Target, an AraC-family transcriptional regulator from Prevotella corporis (possibly a single domain of it): MHTVKEYANHLNVSVKTLTNSVGASSCSTPLKIINDKSILEAKRQLCYTDLKIKEIAFRLGFDEPSYFLKFFKRQTGILPAEFRVL

Starting nanobody, numbered sequentially rather than by an antibody scheme: QVQLVESGGGSVQAGGSLRLSCAASGQDLELYFFGWFRQAPGKEREGVAALGWSGSRTYYADSVKGRFTVSLDNAKNTVYLQMNSLKPEDTALYYCAAAEPSGGGFLYPNGVDYWGQGTQVTVSA

Co-folded model of the target and the binder:
């Protein structure tokens, strides 16, 4: 599972630090901002590269492909492999 | 690591039907499209049908479209190929395959990550 805490820990930062740096004026939560950025980058890599999905997951900071798969499906409703062939 | 085991091959008269099964096991099966390839003696292995893990993205070779249906049962991790209106030209060794799709497509043999052992289908006139 790639939660805000897991994502922040992978990047060696605290959840509080992420909150302080991004939360000022947008009314967006740190979780929404991280998820939106991660999903956008995932979609970009799926559409514009030939990288294996496992490789995309690791480049995005997921320790296991299963975390990326669950995250991507939760955020988009479909699996990365299915997204790639749209 | 994914393992694929086919079953359901056999002999049938032209016009008949067969259903192939492919039991998938291993980790992260959702990474892959699953599909069927076939190889007749002396010919190159060719893609027949494929689908994504959800079962909603299906692809077929023109030669089998309308006659074959690929499907997947997520609860059993099993991929099926329902083959109807079989012709002698469908005689081949049929392989289950798993591949991560890329921009170049996923019905190419060189793009396949895992193969099954193959199951023979023979269609007599």
């Amino acid at each position: 599972m790639h939660t805000v805490k897991e994502y922040a820990n992978h990047l060696n930062v605290s959840v509080k630090t992420l909150t302080n740096s991004v939360g000022a004026s947008s009314c967006s939560t740190p979780l929404k901002i991280i998820n939106d950025k991660s999903i956008l980058e995932a979609k970009r890599q799926l559409c514009y590269t030939d990288l294996k999905i496992k490789e995309i997951a690791f480049r995005l900071g997921f320790d296991e492909p299963s975390y990326f798969l669950k995250f991507f499906k939760r955020q988009t409703g479909i699996l990365p492999a299915e997204f790639r062939v749209l | 690591q994914v393992q694929l085991v086919e079953s359901g091959g056999g002999s049938v008269q032209a016009g008949g039907s067969l259903r192939l099964s492919c039991a998938a096991s291993g980790q992260d099966l959702e990474l892959y499209f699953f599909g069927w390839f076939r190889q007749a003696p002396g010919k190159e292995r060719e893609g027949v049908a494929a689908l994504g893990w959800s079962g909603s993205r299906t692809y077929y070779a023109d030669s089998v479209k309308g006659r074959f249906t690929v499907s997947l049962d997520n609860a059993k991790n099993t991929v099926y190929l329902q083959m109807n209106s079989l012709k002698p030209e469908d005689t081949a060794l049929y392989y289950c395959a798993a591949a991560e799709p890329s921009g170049g497509g996923f019905l190419y043999p060189n793009g396949v990550d895992y193969w099954g052992q193959g199951t023979q289908v023979t269609v007599s006139a």

All structures and binding effects described here are computed predictions, not measurements.

## Design 1: Asp113Gln

Problem: What does Asp113Gln, in the nanobody's CDR3, do to predicted binding?

Solution: Predicted binding is weaker, so the starting design remains the current lead. Asp113 forms a salt bridge with target Lys52. The variant cannot be placed confidently on the target, but neutral glutamine cannot supply that charge pairing, which probably explains the loss.

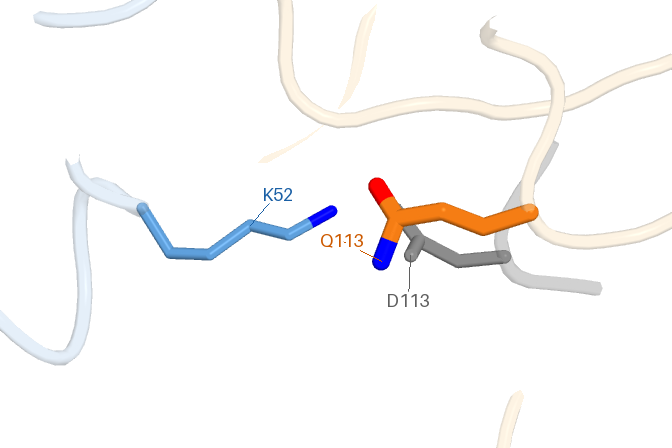
Asp113Gln beside target Lys52, with the old side chain gray, the new one orange and target residues blue. Throughout, dashed lines are the polar contacts of just the one model drawn; the text counts only contacts that most of the models share.

## Design 2: Asp28Trp and Trp53Arg

Problem: How does the nanobody fare with Asp28Trp in CDR1 and Trp53Arg in CDR2?

Solution: It ranks far worse. Asp28 only grazes target Pro65 and Ser66, while Trp53 rests against target Leu79. No reliable complex emerges for the variant. Added bulk at 28 or a charge replacing the hydrophobic contact at 53 could be responsible.

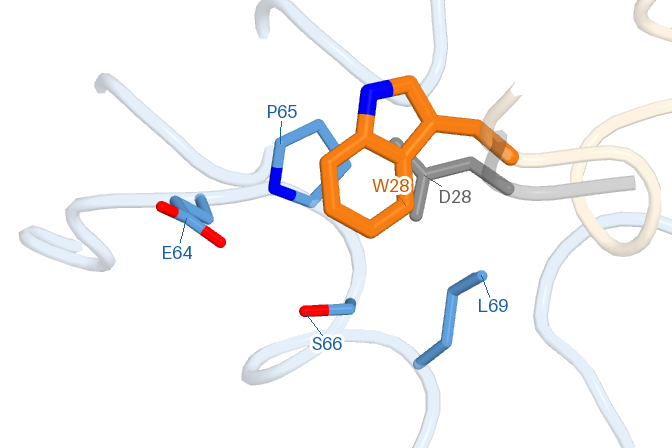
Asp28Trp with target Glu64, Pro65, Ser66 and Leu69.

## Design 3: Tyr32His

Problem: Tyr32His puts a smaller ring into CDR1. What follows?

Solution: The swap is predicted to impair binding severely, leaving the binding mode uncertain. Tyr32 makes only slight contact with target Lys54, too little to explain the drop. Its ring may help support the loop.

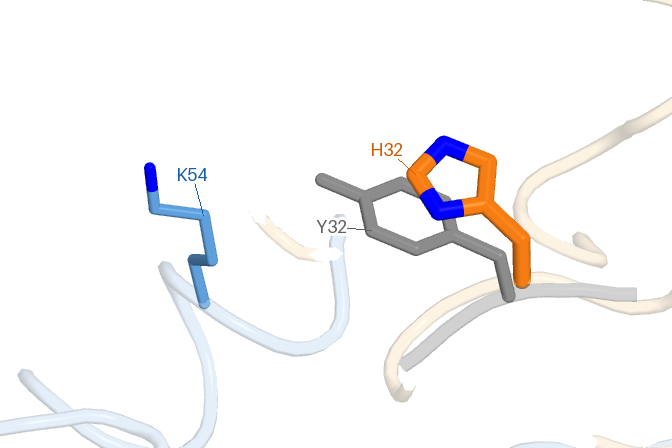
Tyr32His beside target Lys54.

## Design 4: Ala99Ile

Problem: What is the effect of enlarging a CDR3 side chain with Ala99Ile?

Solution: Predicted binding is about the same, and the swap is not kept. Neither alanine nor isoleucine touches the target consistently, so the extra carbons add no apparent binding surface.

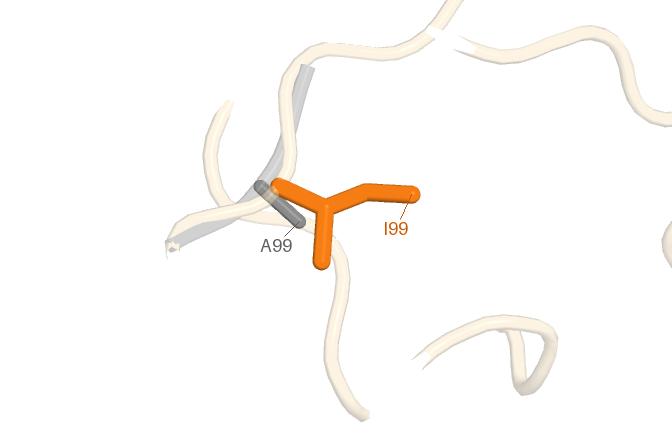
Ala99Ile, with no target residue near enough to draw.

## Design 5: Asp113Ala

Problem: How does Asp113Ala in CDR3 compare with the current lead?

Solution: It ranks far worse and gives no dependable model of the complex. Alanine, like glutamine, cannot form the salt bridge to target Lys52. Two unfavorable neutral replacements suggest that the negative charge matters, and alanine also gives up side-chain hydrogen bonding.

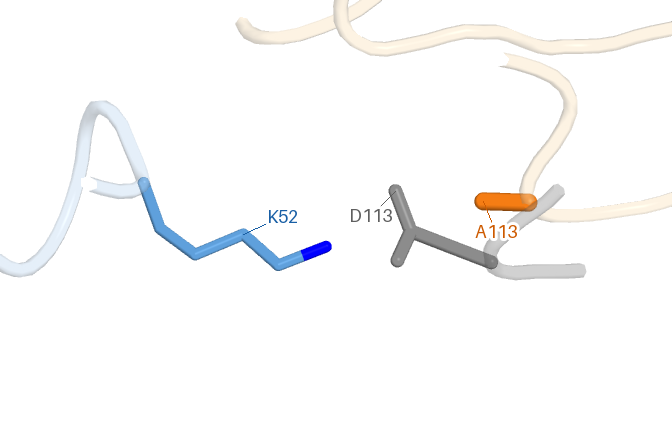
Asp113Ala beside target Lys52.

## Design 6: Leu31Asp

Problem: What happens when Leu31Asp brings a charge into CDR1?

Solution: Predicted binding is much weaker. Leu31 nestles among target Ile53, Lys54, Pro65 and Leu69, a largely hydrophobic patch. The variant's placement is unresolved, but aspartate is short and costly to strip of water, so it probably suits this patch poorly despite the nearby lysine.

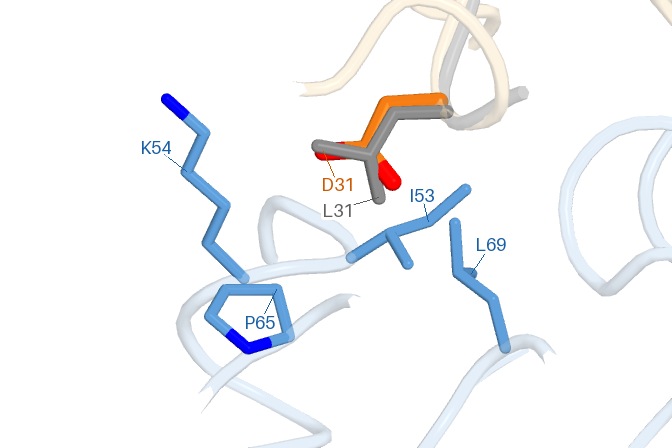
Leu31Asp among target Ile53, Lys54, Pro65 and Leu69.

## Design 7: Arg57Thr

Problem: Arg57Thr shortens a CDR2 side chain and removes its charge. How does it rank?

Solution: It ranks about level with the current lead, which stays. Arg57 lies against target Glu82 and Leu86, whereas threonine just brushes target Val85. The nanobody also loses Tyr59's hydrogen bond to the Val85 backbone and Phe106's packing against that valine. These contacts seem to contribute little overall.

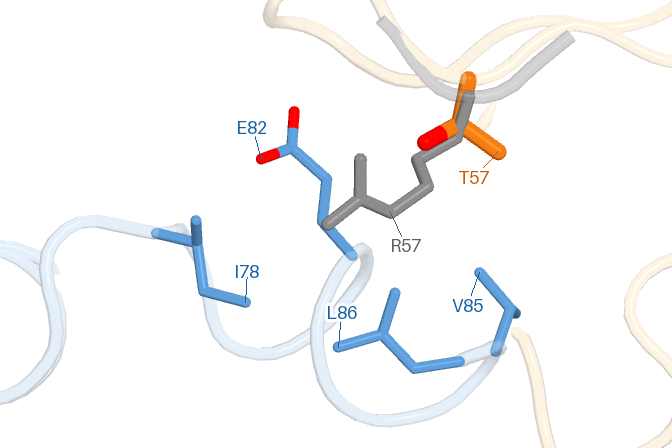
Arg57Thr with target Ile78, Glu82, Val85 and Leu86.

## Design 8: Asp28Glu and Phe33Tyr

Problem: What comes of two conservative CDR1 swaps, Asp28Glu and Phe33Tyr?

Solution: Together they are predicted to diminish binding. Asp28 sits at the fringe, near target Pro65 and Ser66, while Phe33 presses against target Ala81, Glu82 and Val85. The longer acid or the added hydroxyl could interfere, but this pair cannot separate them and yields no trustworthy pose.

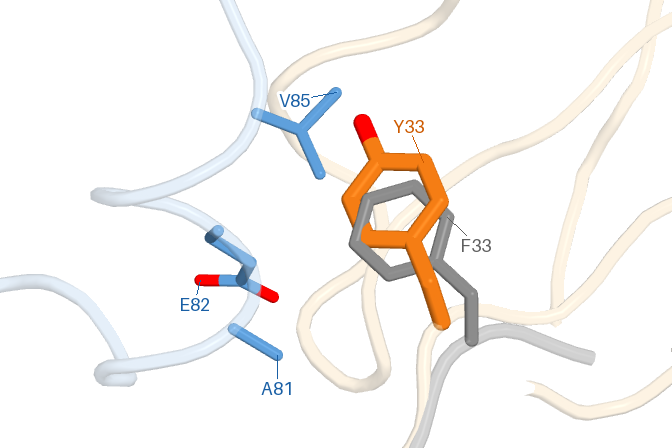
Phe33Tyr with target Ala81, Glu82 and Val85.

## Design 9: Gly104Arg and Asp113Ala

Problem: How does predicted binding respond to Gly104Arg and Asp113Ala together in CDR3?

Solution: It is much weaker, with no convincing placement on the target. Gly104 has no lasting target contact, and Asp113 pairs with target Lys52. Asp113Ala alone causes a large drop in design 5, so it could account for this one, and the arginine does not rescue it.

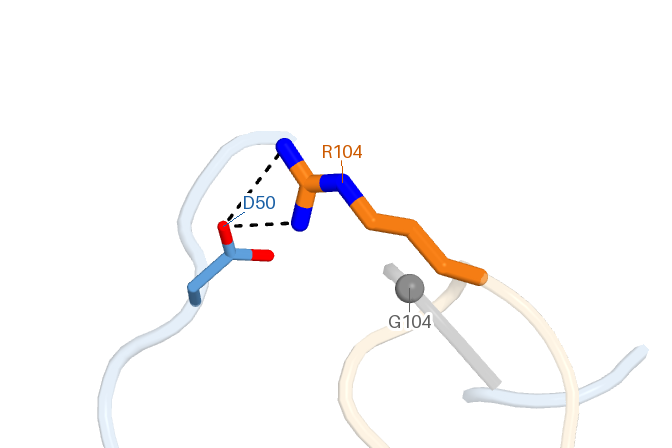
Gly104Arg near target Asp50.

## Design 10: Glu30Gln and Tyr114Trp

Problem: Where does a design with Glu30Gln in CDR1 and Tyr114Trp in CDR3 rank?

Solution: It ranks worse. Glu30 leans on target Leu79, and Tyr114 skims target Lys54. One swap removes a charge and the other enlarges a ring, but the modelled complex is too uncertain to show which matters.

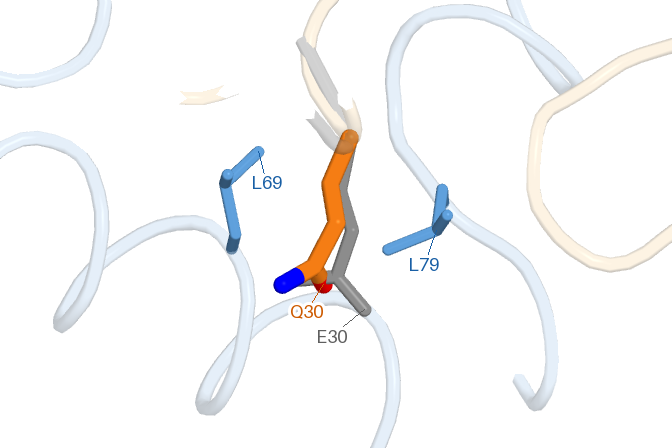
Glu30Gln with target Leu69 and Leu79.

## Design 11: Asp28Gly and Gly52Phe

Problem: Asp28Gly removes a side chain in CDR1, and Gly52Phe adds one in CDR2. What is the net effect?

Solution: The pair is predicted to impair binding, and no clear pose results. Asp28 lightly touches target Pro65 and Ser66, as Gly52 does target Glu82. A phenyl ring might crowd the interface, or glycine might loosen CDR1, but neither swap is tested alone.

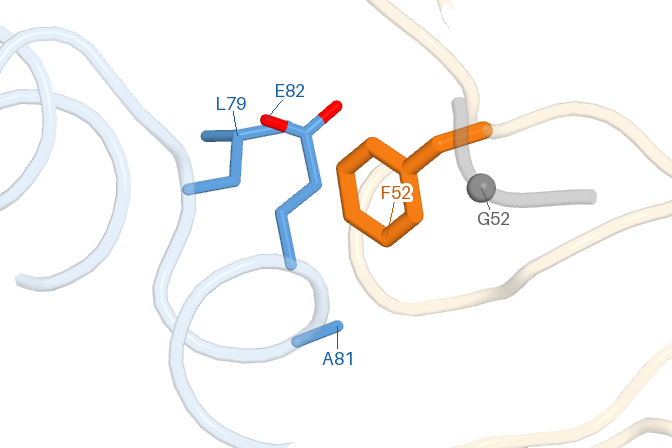
Gly52Phe with target Leu79, Ala81 and Glu82.

## Design 12: Gly103Arg

Problem: What does a long, positive side chain do in CDR3, through Gly103Arg?

Solution: It is predicted to boost binding greatly, and this design becomes the current lead. Gly103 only grazes target Asp50. Arginine forms a salt bridge with that aspartate, lies along target Cys47, Tyr48 and Thr49, and hydrogen-bonds to the backbones of Tyr48 and Thr49.

Arginine suits this meeting of helix and loop because its long stem can pack while its charged tip donates several hydrogen bonds. These gains apparently outweigh the loss of nanobody Tyr59's bond to the target Val85 backbone.

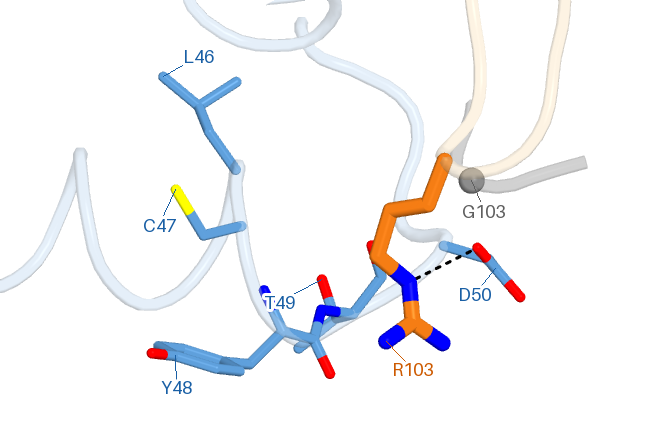
Gly103Arg with target Leu46, Cys47, Tyr48, Thr49 and Asp50.

## Design 13: Gly104Arg

Problem: With Arg103 in place, what does the neighboring swap Gly104Arg do?

Solution: Predicted binding is essentially unchanged, and Gly104 stays. Neither residue holds a contact with the target. Nanobody Arg57 and Tyr59 gain hydrogen bonds to the backbones of target Glu82 and Val85, respectively, without evident benefit. The value of arginine at 103 thus seems to come from its specific partners rather than from positive charge alone.

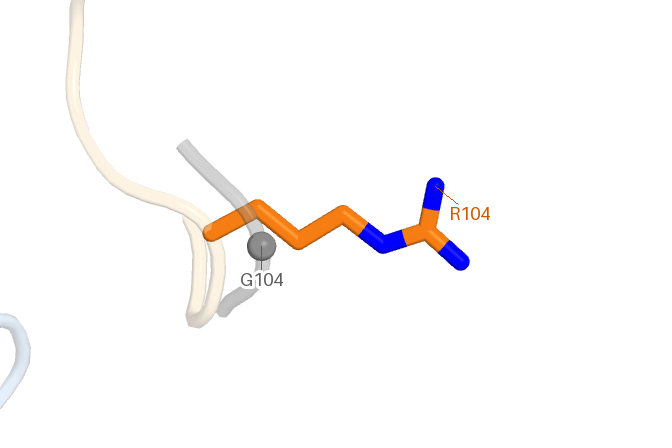
Gly104Arg, with no target residue within drawing range.

## Design 14: Tyr32Gln

Problem: How does the current lead respond to Tyr32Gln in CDR1?

Solution: Predicted binding is far weaker, and the variant's position on the target is uncertain. In the current lead, Tyr32 hydrogen-bonds to target Lys54. Glutamine and histidine can both form hydrogen bonds, yet both fare poorly here, suggesting that tyrosine's reach or large ring matters.

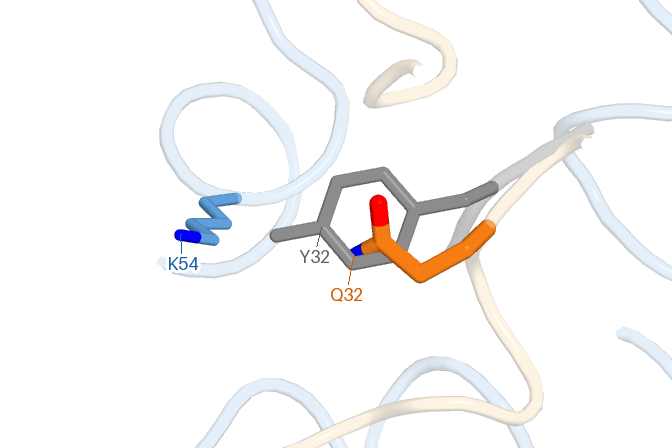
Tyr32Gln, laid onto the earlier design's pose, beside target Lys54.

## Design 15: Glu100Asp

Problem: Glu100Asp shortens a CDR3 acid by one carbon. What is the result?

Solution: The design ranks worse. Glu100 lies against target Lys52 and hydrogen-bonds to the backbone of target Ile53. Aspartate keeps both contacts, adding packing with Ile53 and a salt bridge to target Arg84. However, nanobody Pro101 loses its backbone hydrogen bond to Arg84, and Arg103 loses its bond to the target Tyr48 backbone. The shorter acid may shift the loop at its neighbors' expense.

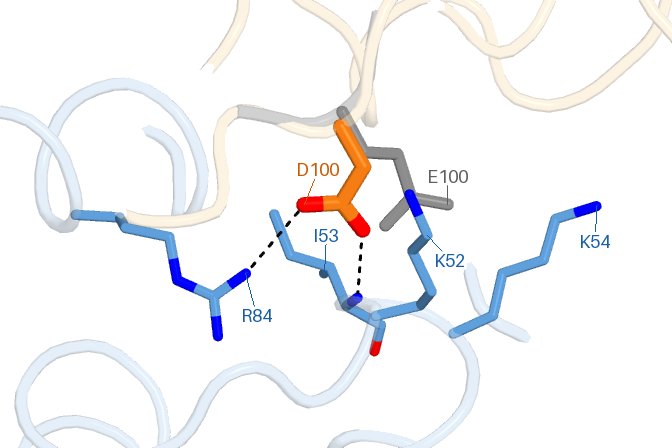
Glu100Asp with target Lys52, Ile53, Lys54 and Arg84.

## Design 16: Phe33Tyr

Problem: What does Phe33Tyr in CDR1 do on its own?

Solution: It is predicted to diminish binding. Both rings sit against target Ala81, Glu82 and Val85, and nanobody Glu100 even gains a hydrogen bond to the target Lys54 backbone. The contacts do not explain the decline, though burying a hydroxyl without a partner may be costly.

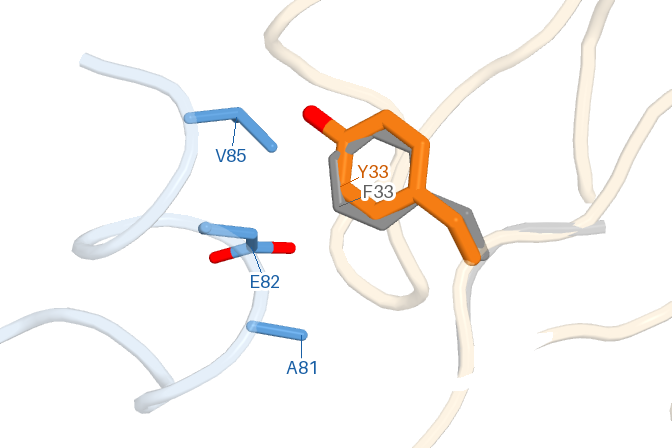
Phe33Tyr against target Ala81, Glu82 and Val85.

## Design 17: Asp28Asn and Tyr108Ser

Problem: What is the combined effect of Asp28Asn in CDR1 and Tyr108Ser in CDR3?

Solution: They are predicted to improve binding, and both join Arg103 in the current lead. Asn28 brushes target Pro65, Ser66 and Leu69 just as aspartate does, and neither residue at 108 engages the target steadily.

The gains lie elsewhere. Nanobody Tyr59 packs against target Val85 and hydrogen-bonds to its backbone, while Glu100 bonds to the target Lys54 backbone. The effect may be indirect, and neither swap can be credited alone.

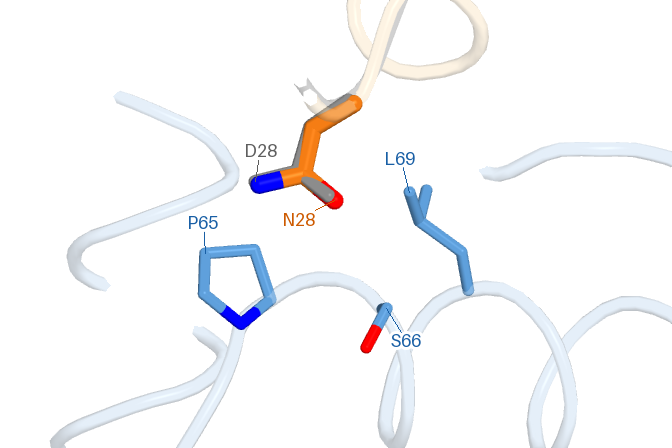
Asp28Asn with target Pro65, Ser66 and Leu69.

## Design 18: Pro101Asn

Problem: How does replacing a rigid CDR3 residue, through Pro101Asn, affect the ranking?

Solution: The design ranks far worse. Pro101 fits against target Ala81 and Val85, and its backbone hydrogen-bonds to target Arg84. Asparagine makes only glancing contact with target Asp50 and Arg84. Nanobody Arg103 also loses its packing and hydrogen bond with target Tyr48, gaining a bond to the Cys47 backbone instead. Proline probably provides both a hydrophobic contact and the loop shape that positions Arg103.

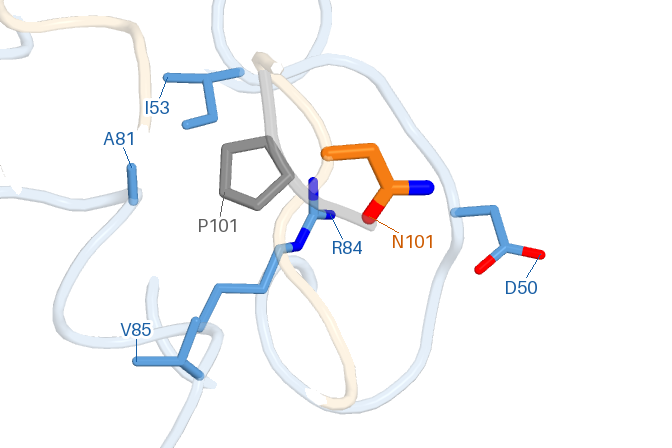
Pro101Asn with target Asp50, Ile53, Ala81, Arg84 and Val85.

## Design 19: Ala99Leu

Problem: What does Ala99Leu in CDR3 do to the current lead?

Solution: Predicted binding is weaker, so Ala99 stays. Neither residue makes steady contact with the target. Nanobody Phe106 gains packing with target Val85, but Tyr59 loses both its contacts there, and Arg103 loses its bond to the target Tyr48 backbone. Since isoleucine is tolerated in the starting design, leucine's shape or the changed background may matter more than size alone.

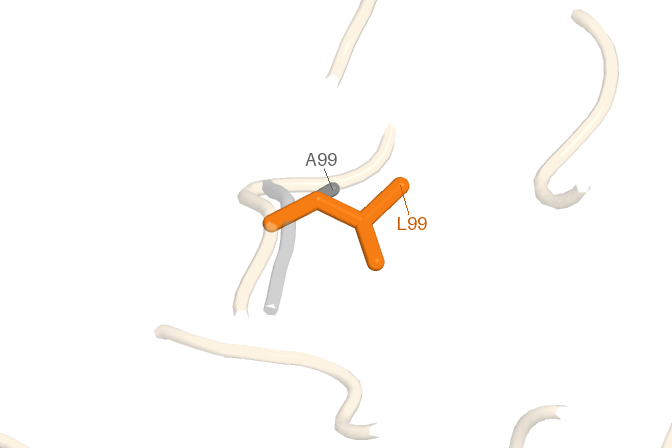
Ala99Leu, with no target residue close enough to show.

## What this target wants

The best design overall is design 17, carrying Asp28Asn, Gly103Arg and Tyr108Ser. It ranks far better than the start, and its predicted interface is moderately confident.

Its sequence: QVQLVESGGGSVQAGGSLRLSCAASGQNLELYFFGWFRQAPGKEREGVAALGWSGSRTYYADSVKGRFTVSLDNAKNTVYLQMNSLKPEDTALYYCAAAEPSRGGFLSPNGVDYWGQGTQVTVSA

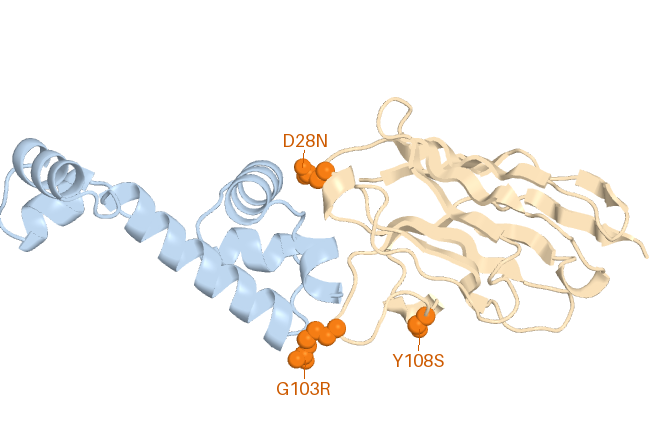
The final complex, with the target pale blue, the nanobody pale orange and side chains that differ from the start as orange spheres.

The predictions favor a CDR3 with precisely placed charges. Arginine at 103 brings the largest gain, engaging the target from Cys47 to Asp50. Position 113 favors aspartate opposite target Lys52. Position 100 favors glutamate, which in the final model bonds to the backbones of target Ile53 and Lys54 and forms a salt bridge with Lys54.

They also favor hydrophobic side chains on two patches: nanobody Leu31 against target Ile53, Pro65 and Leu69, and nanobody Phe33 and Pro101 against target Ala81 and Val85. Tyrosine is preferred at 32, near target Lys54. Nanobody Glu30 and Trp53 cover target Leu79, and Ser54 hydrogen-bonds to target Glu82, though no single swap tests those three. Asn28 and Ser108 are supported only as a pair.

The predictions argue against neutralizing Asp113, shortening Glu100, putting aspartate at 31 or asparagine at 101, adding a hydroxyl to Phe33, and replacing Tyr32 with smaller polar residues. Larger side chains at 99 and 104, which find no target partner, bring no predicted benefit.